The surface this nanobody covers is a patch of strands and loops, edged by a helix, where nonpolar side chains lie among charged ones. It belongs to sulfur carrier protein ThiS from Alphaproteobacteria. All structures and outcomes here are computed, and none has been checked by experiment.

Target sequence: MIIYLNGEERQVPAGTSLPELIGQLELDPRGVAVERNREIVMKSHWDQTILAEGDQLELVQFVGGG

Starting nanobody: QVKLQESGGGLVQPGGSLRLSCASSVPLSNLLMMGWYRQAPGKQRELVAGITVYGDTGYADSVKGRFTISRDDAKNTVFLQMNSLTTEDTAVYYCNAKAPGPHGTEQYWGQGTQVTVSS

Predicted starting complex, target first:
């Protein structure tokens, strides 16, 4: 299925969860904030968040040292 | 629209401390992330410290153990406590926020506050 990650198309398996996507991107979840379809996803809800066709995701993170 | 107002900058001697504040025009729970950046003359703007909407923090290596970022949701304000300051910390410090917007994540910047560390 197709999602939009930070404005770019990305193909992911159907049924991909938000934690699975974060893991595929090799991100530290402690430095990541997530918006799905223009709404902030609370961290307590990440495990229950299954991505859908056409989802608009913004993942923001720190980058230490600039 | 998110408006950010920094305060707390000034002149301090090496080894001293300052506390920067950044007041937000919207609740901090509406912002994905807030952070402090700095820019010294002739250098690129660099991340100093960040805090997510979830409360997770991150720091540049050059400030770890000396600086602490925190948030007060009741005051819509983020703080940067700066301890053990050196001349290398002299810069304009900018507050930044990242928030949901109609065309993706939008960034907002304050106007900056000068921090000068000099004997």
């Amino acid at each position: 299925m197709i999602i939009y990650l930070n404005g770019e198309e990305r193909q992911v398996p159907a049924g991909t969860s938000l934690p699975e996507l974060i893991g595929q991107l090799e991100l530290d979840p402690r430095g990541v904030a997530v918006e799905r379809n223009r709404e902030i996803v609370m961290k307590s809800h990440w495990d229950q968040t299954i991505l859908a066709e056409g989802d608009q995701l913004e993942l923001v993170q720190f980058v230490g040292g600039g | 629209q998110v408006k950010l107002q920094e305060s707390g900058g000034g002149l301090v001697q090496p080894g001293g401390s300052l506390r920067l504040s950044c007041a937000s025009s919207v609740p901090l729970s509406n912002l994905l992330m807030m952070g402090w950046y700095r820019q010294a003359p002739g250098k690129q703007r660099e991340l100093v410290a960040g805090i997510t909407v979830y409360g997770d923090t991150g720091y540049a290596d050059s400030v770890k153990g000396r600086f602490t970022i925190s948030r007060d949701d009741a005051k819509n304000t983020v703080f940067l406590q700066m301890n053990s300051l050196t001349t290398e910390d002299t810069a304009v410090y900018y507050c930044n926020a990242k928030a949901p917007g109609p065309h993706g994540t939008e960034q907002y910047w304050g106007q900056g506050t000068q921090v000068t560390v000099s004997s």

Numbering runs sequentially along each chain, without an antibody scheme. Every replacement is in the binder, and each step is compared with the baseline, the best design so far.

Q: If the S29Y variant were built, would it be expected to bind better than the baseline?

A: Probably not; they would be even. Serine and tyrosine at this CDR1 position both only graze the target's Ile40, so the ring seems to add little. The baseline stands.

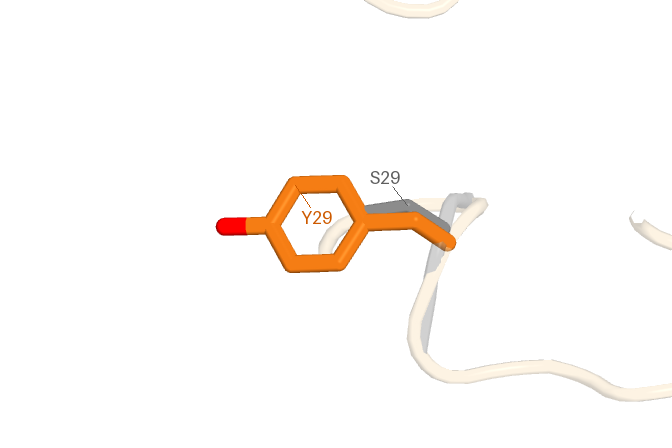
S29Y, with no target residue near enough to draw; close-ups show old side chains in gray, new ones in orange and target residues in blue. Here and below, any dashes link polar atoms that lie close in one sampled model; the text counts only contacts that most of the models share.

Q: Up, down or flat: where does Y54F send predicted binding?

A: Down, sharply. Tyr54 in CDR2 rests against the target's Ala33, Val41, Met42, Lys43 and Trp46, hydrogen-bonding to Trp46 and the backbone of Val34 and Val41. Phenylalanine lacks only the hydroxyl, yet the variant has no reliable placement, suggesting that this group anchors the binder.

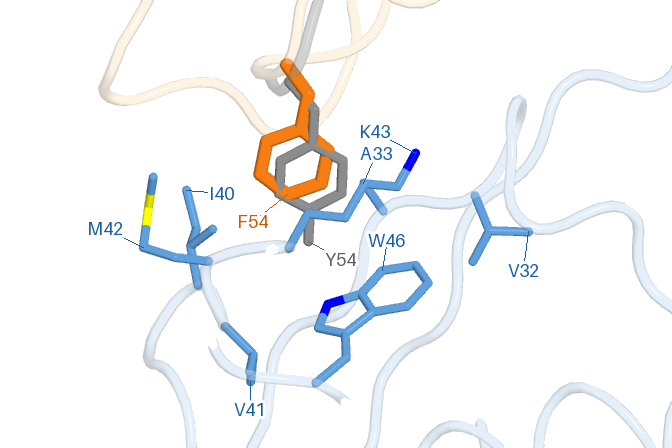
Y54F with the target's Ala33, Val41, Met42, Lys43 and Trp46.

Q: Do L32D and G50R together weaken the modelled interaction?

A: Yes, greatly, and the binding position becomes uncertain. Leu32 in CDR1 lies against the target's Ala33, Val34, Glu35 and Ile40, while Gly50 in CDR2 skims its Phe62. Aspartate may repel Glu35, or arginine may crowd Phe62; this step cannot separate the two.

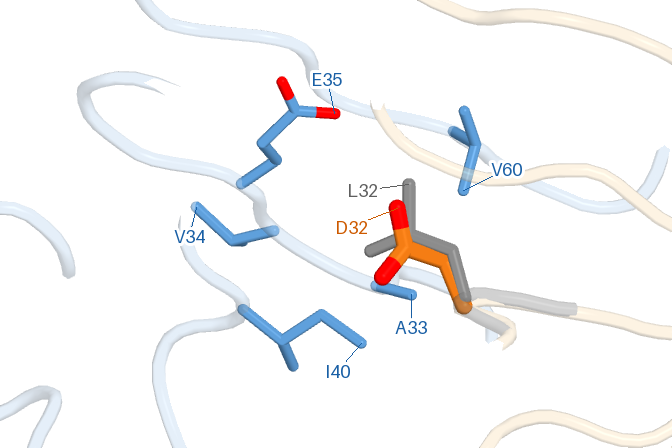
L32D, overlaid on the earlier pose, with the target's Ala33, Val34, Glu35 and Ile40.

Q: Is the variant with T52W and T105K predicted to bind worse than the baseline?

A: Yes, far worse, with no dependable pose. Thr52 in CDR2 touches the target's Phe62, and Thr105 in CDR3 its Val60. Either site may lack room for a much larger side chain.

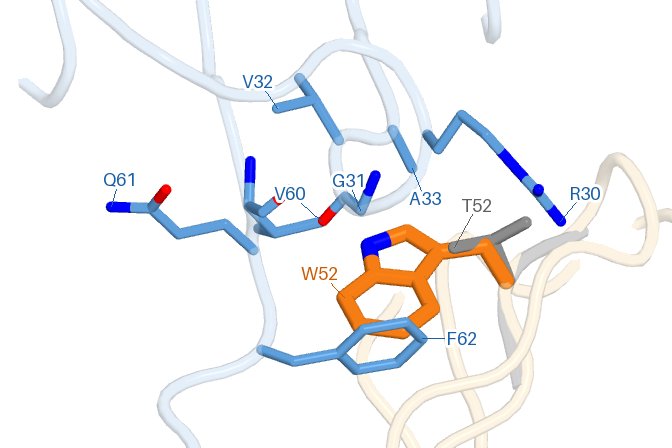
T52W, overlaid on the earlier pose, with the target's Val60, Gln61 and Phe62.

Q: Would a G104R variant be expected to outbind the baseline?

A: Most likely, yes. Gly104 in CDR3 scarcely reaches the target's Glu58. Arginine forms a salt bridge with it, lies against the target's Asn6 and Gly7, and hydrogen-bonds to the Asn6 backbone. Its length and positive charge appear to suit this acidic spot, and G104R enters the baseline.

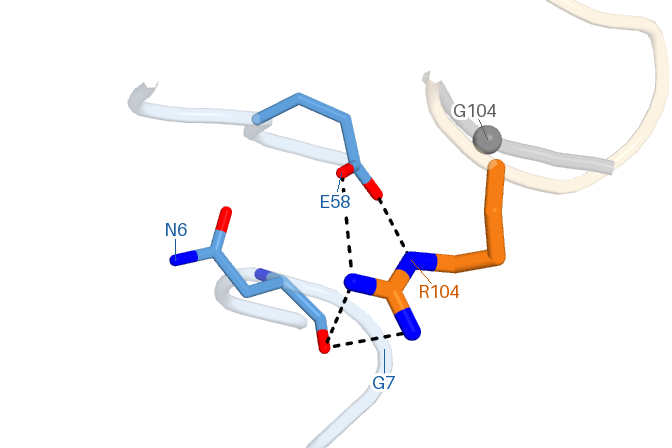
G104R with the target's Asn6, Gly7 and Glu58.

Q: Does predicted binding go up, go down or stay flat with G50L and T105R?

A: Down. Leu50 presses on the target's Phe62, which glycine only skimmed, but the binder's framework Leu47 loses that ring. Arg105 trades threonine's hydrogen bond to the target's Glu58 for a salt bridge, also reaching its Asn6 and Val60. The new contacts may not repay what they displace.

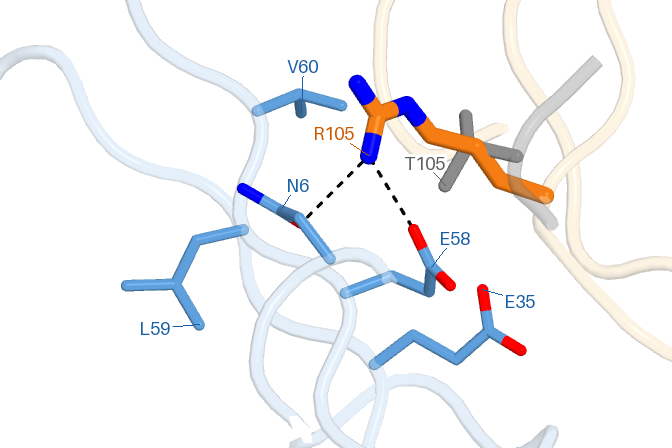
T105R with the target's Asn6, Glu58 and Val60.

Q: Is G101F predicted to weaken the interaction?

A: Yes, severely. Like glycine, phenylalanine at this CDR3 position hardly meets the target's Arg38. Meanwhile, the binder's Arg104 loses the target's Gly7 and its bond to Asn6, and Leu47 leaves the target's Phe62. The loop may need glycine's flexibility.

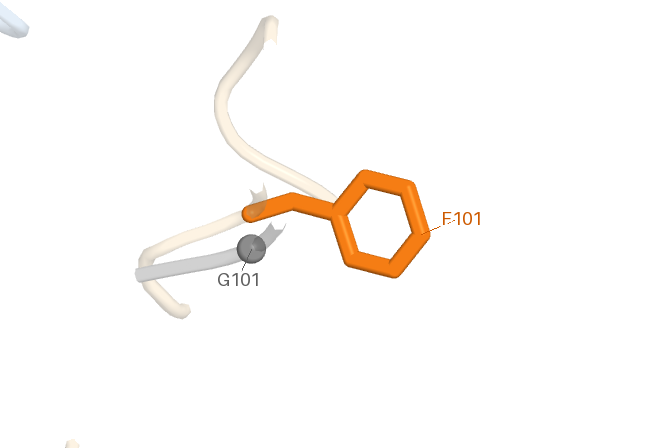
G101F, with no target residue near enough to draw.

Q: Is the G50Y variant a worse binder than the baseline in the model?

A: Yes, it is worse. Tyr50 and the binder's framework Tyr37 gain contact with the target's Phe62, but the binder's Thr52 loses it, and Val53 leaves the target's Ile40. Filling the space above glycine seems to displace its neighbours.

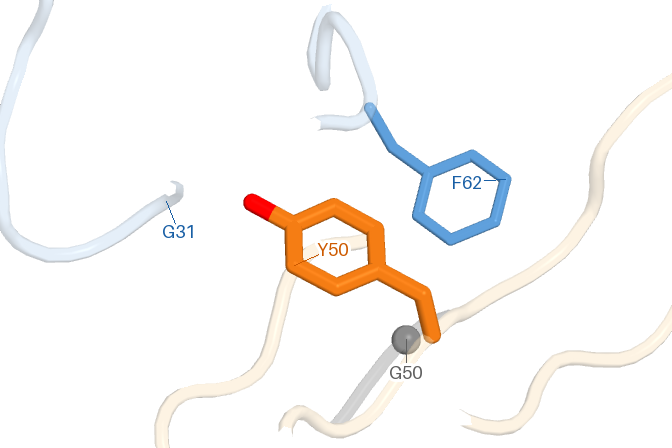
G50Y with the target's Gly31 and Phe62.

Q: Suppose L31G and T57R were made together: should that variant beat the baseline?

A: Probably not; its predicted binding falls far short, and no trustworthy pose emerges. Leu31 in CDR1 only brushes the target's Ile40, as Thr57 in CDR2 does its Phe62. Such faint contacts do not explain the loss.

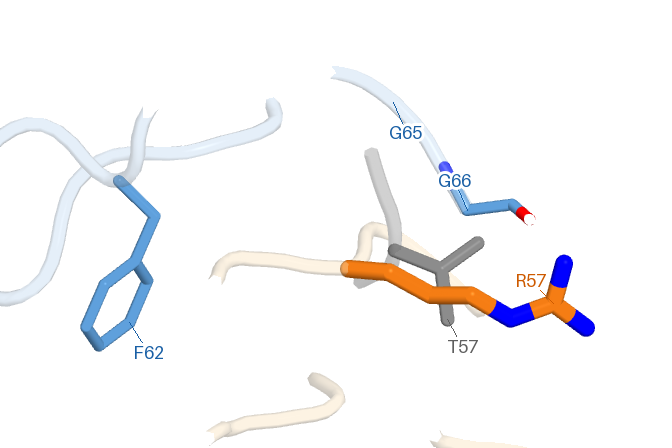
T57R with the target's Phe62, Gly65 and Gly66.

Q: Up, down or flat: what is the computed effect of L31D with Y54H on binding?

A: Down, a long way, leaving the placement unresolved. Aspartate puts a charge where leucine brushed the target's Ile40. Histidine is shorter than tyrosine and may miss the target's Val34, Val41 and Trp46. That fits Y54F, though L31D could contribute.

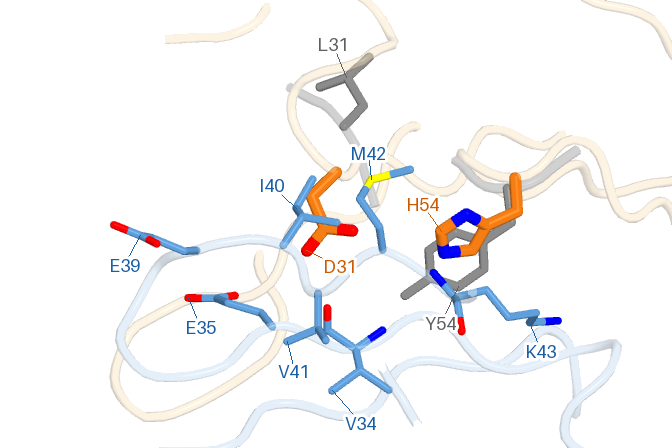
Y54H and L31D, overlaid on the earlier pose, with the target's Val34, Ile40, Val41 and Lys43.

Q: Do P100V and T105Y loosen the predicted interaction?

A: Yes, they weaken it. In CDR3, Val100 keeps proline's contact with the target's Glu35 and adds Arg38. Tyr105 lies on the target's Glu58 and Val60 without threonine's hydrogen bond to Glu58, and the binder's Leu32 leaves the target's Val34. Losing that bond, or proline's rigidity, may outweigh the added packing.

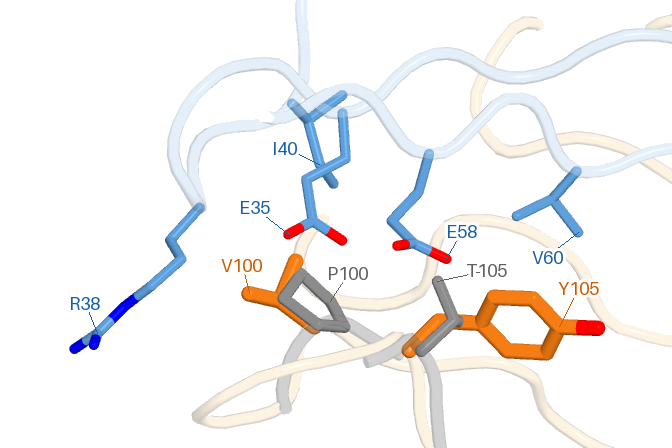
P100V and T105Y with the target's Glu35, Arg38, Glu58 and Val60.

Q: Is the variant with G58E and P102S expected to bind worse than the baseline?

A: No, it is better. The binder's new Glu58, in CDR2, lies against the target's Phe62, which glycine barely reached. In CDR3, the backbone of Ser102 hydrogen-bonds to the target's Arg38, which proline only grazed. The binder's Lys98 also gains a bond to the target's Gln61 backbone, although Val53 leaves Ile40. Either replacement could be responsible, and both join the baseline.

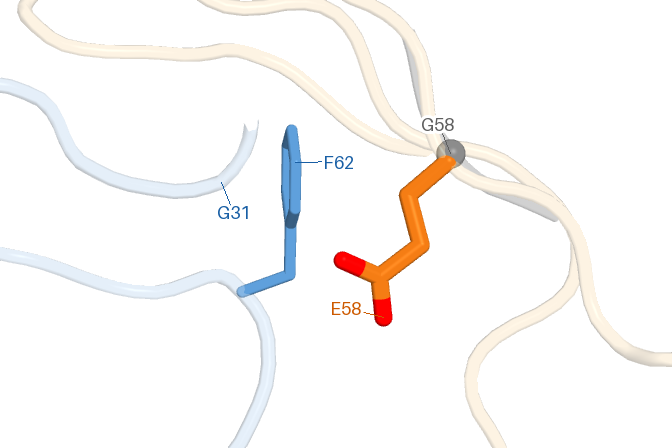
G58E with the target's Gly31 and Phe62.

Q: If built, would a variant with E58Y and T105K be expected to improve on the baseline?

A: Probably not; it would fall well short. Tyr58 keeps glutamate's contact with the target's Phe62. Thr105, by now hydrogen-bonded to the target's Glu35 and touching Val60, gives way to a lysine that only grazes the target's Glu58. The binder's Lys98 and Arg104 lose their bonds to the target backbone, suggesting a shifted CDR3.

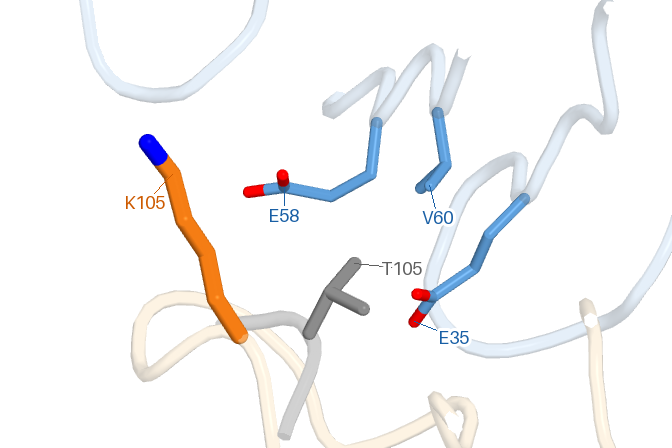
T105K with the target's Glu35, Glu58 and Val60.

Q: With E58Y and S102Q, is modelled binding up, down or flat?

A: Down, steeply. Tyr58 keeps the target's Phe62 and bonds to its Gly64 backbone, but Gln102 loses serine's bond to the target's Arg38. The binder's Lys98 and Arg104 again lose their backbone partners. E58Y is common to both steps and therefore suspect, though never tested alone.

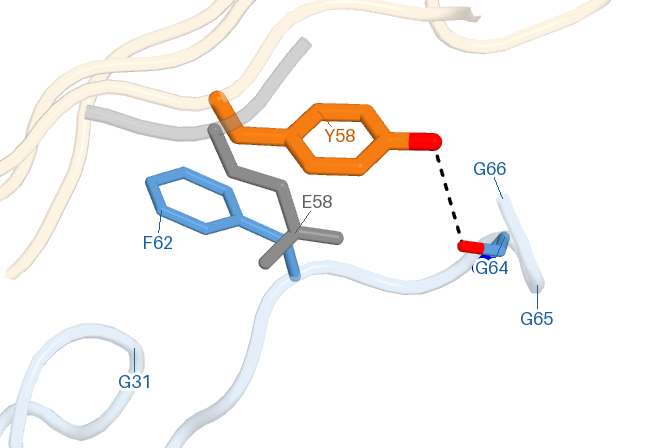
E58Y with the target's Phe62 and Gly64.

Q: Are L32F and Y54F together predicted to weaken the interaction?

A: Yes, drastically, and the binder finds no convincing position. Phe32 brings extra bulk where leucine met the target's Ala33, Val34, Glu35 and Ile40. Its effect is hidden, since removing the binder's Tyr54 hydroxyl was enough to do this earlier.

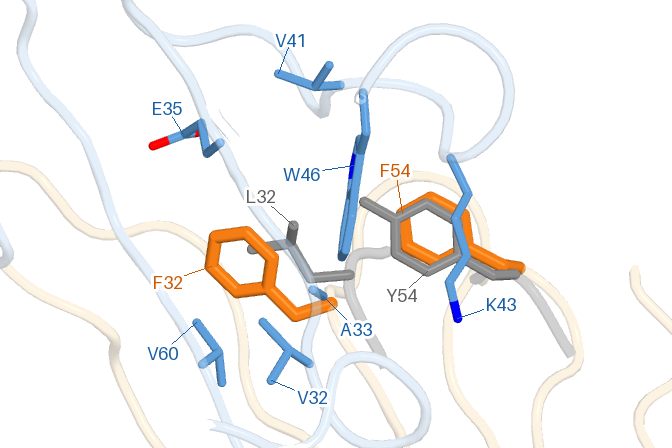
Y54F and L32F with the target's Ala33, Glu35, Val41 and Trp46.

Q: Does the D56E variant bind worse than the baseline in the prediction?

A: Yes, it does. Both acids at this CDR2 position touch the target's Arg30 and form a salt bridge with its Lys43. The contacts do not explain the difference; perhaps the shorter aspartate simply fits better.

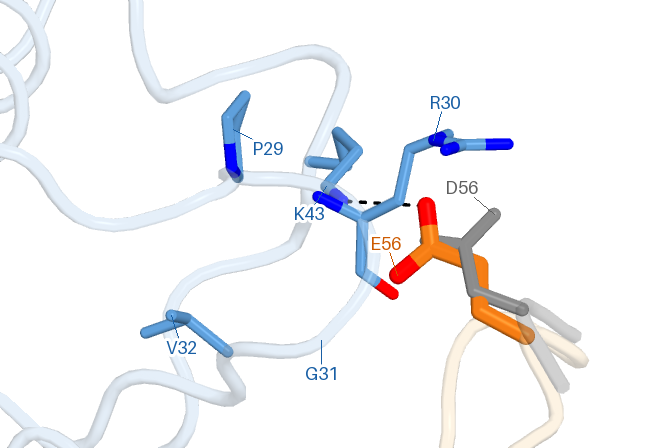
D56E with the target's Arg30 and Lys43.

Q: Would a variant carrying T52V and R104K be expected to surpass the baseline?

A: Probably not; it would trail far behind. Val52 keeps threonine's contact with the target's Phe62. Lys104, however, gives up the target's Asn6, Gly7 and Glu58 and merely brushes Arg38. Positive charge alone seems insufficient without arginine's broad hydrogen-bonding tip, although T52V may share the blame.

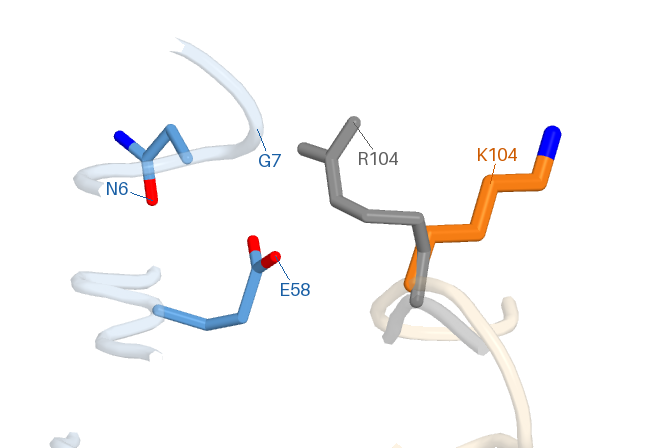
R104K with the target's Asn6, Gly7 and Glu58.

Q: Up, down or flat: how do L32S and M33I move predicted binding?

A: Up. Ser32 gives up leucine's contacts with the target's Ala33, Val34 and Ile40, but hydrogen-bonds to Glu35 and touches Val60. Next to it in CDR1, Ile33 keeps methionine's contacts with the target's Val60, Gln61 and Phe62. A small hydroxyl may suit Glu35, and a less flexible side chain may help beside it. Neither is isolated, and both enter the baseline.

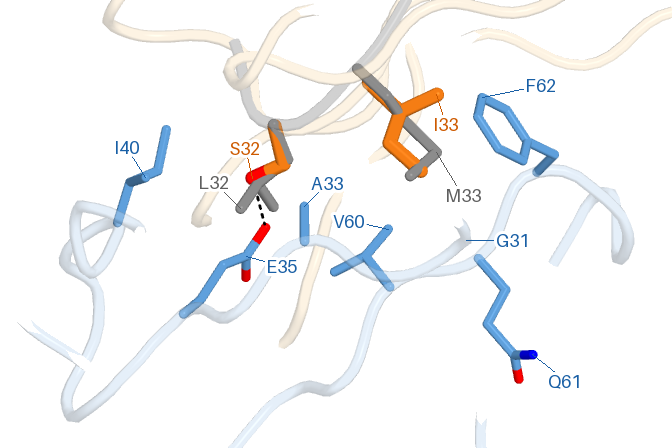
L32S and M33I with the target's Glu35, Val60, Gln61 and Phe62.

Q: Do N30I and V53Y weaken the computed interaction?

A: Yes, greatly. Ile30 in CDR1 grazes the target's Ile40, as asparagine did. Tyr53 in CDR2 presses on Ile40 where valine barely reached, while the binder's Ser32 loses the target's Val60. The added bulk may push the loops out of place.

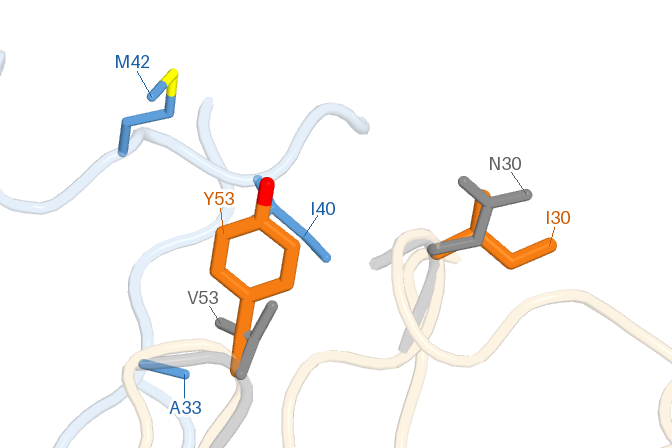
V53Y and N30I with the target's Ala33, Ile40 and Met42.

The best design overall carries L32S, M33I, G58E, P102S and G104R, and is predicted to bind far better than the start, with a confidently modelled interface.

Final nanobody: QVKLQESGGGLVQPGGSLRLSCASSVPLSNLSIMGWYRQAPGKQRELVAGITVYGDTEYADSVKGRFTISRDDAKNTVFLQMNSLTTEDTAVYYCNAKAPGSHRTEQYWGQGTQVTVSS

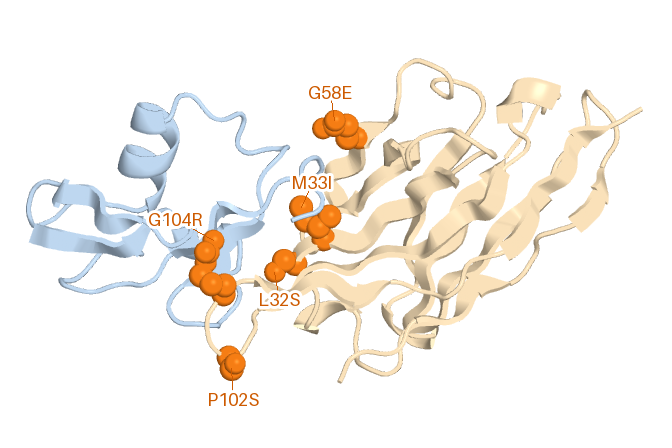
The final complex, with the target pale blue, the binder pale orange and side chains that differ from the start as orange spheres.

For this target, the predictions favor a binder with Tyr54 bonding to Val34, Val41 and Trp46, a short acidic Asp56 facing Lys43, and Arg104 reaching Asn6 and the target's Glu58. Around the target's Glu35 they favor small hydroxyl side chains, the binder's Ser32 and Thr105, with Pro100 alongside. The target's Val60 and Phe62 appear to want close packing, supplied by the binder's Ile33, with Leu47, Thr52 and Glu58 also on Phe62, while Lys98 bonds to the nearby target backbone.

The predictions disfavor bulk at the binder's Gly50 and Gly101, removing the Tyr54 hydroxyl, and lengthening Asp56. Larger side chains at binder positions 52, 53, 58 and 105, and lysine at 104, also fare poorly, though only ever tested in pairs. Added contacts are a poor guide here when they come at the expense of existing ones.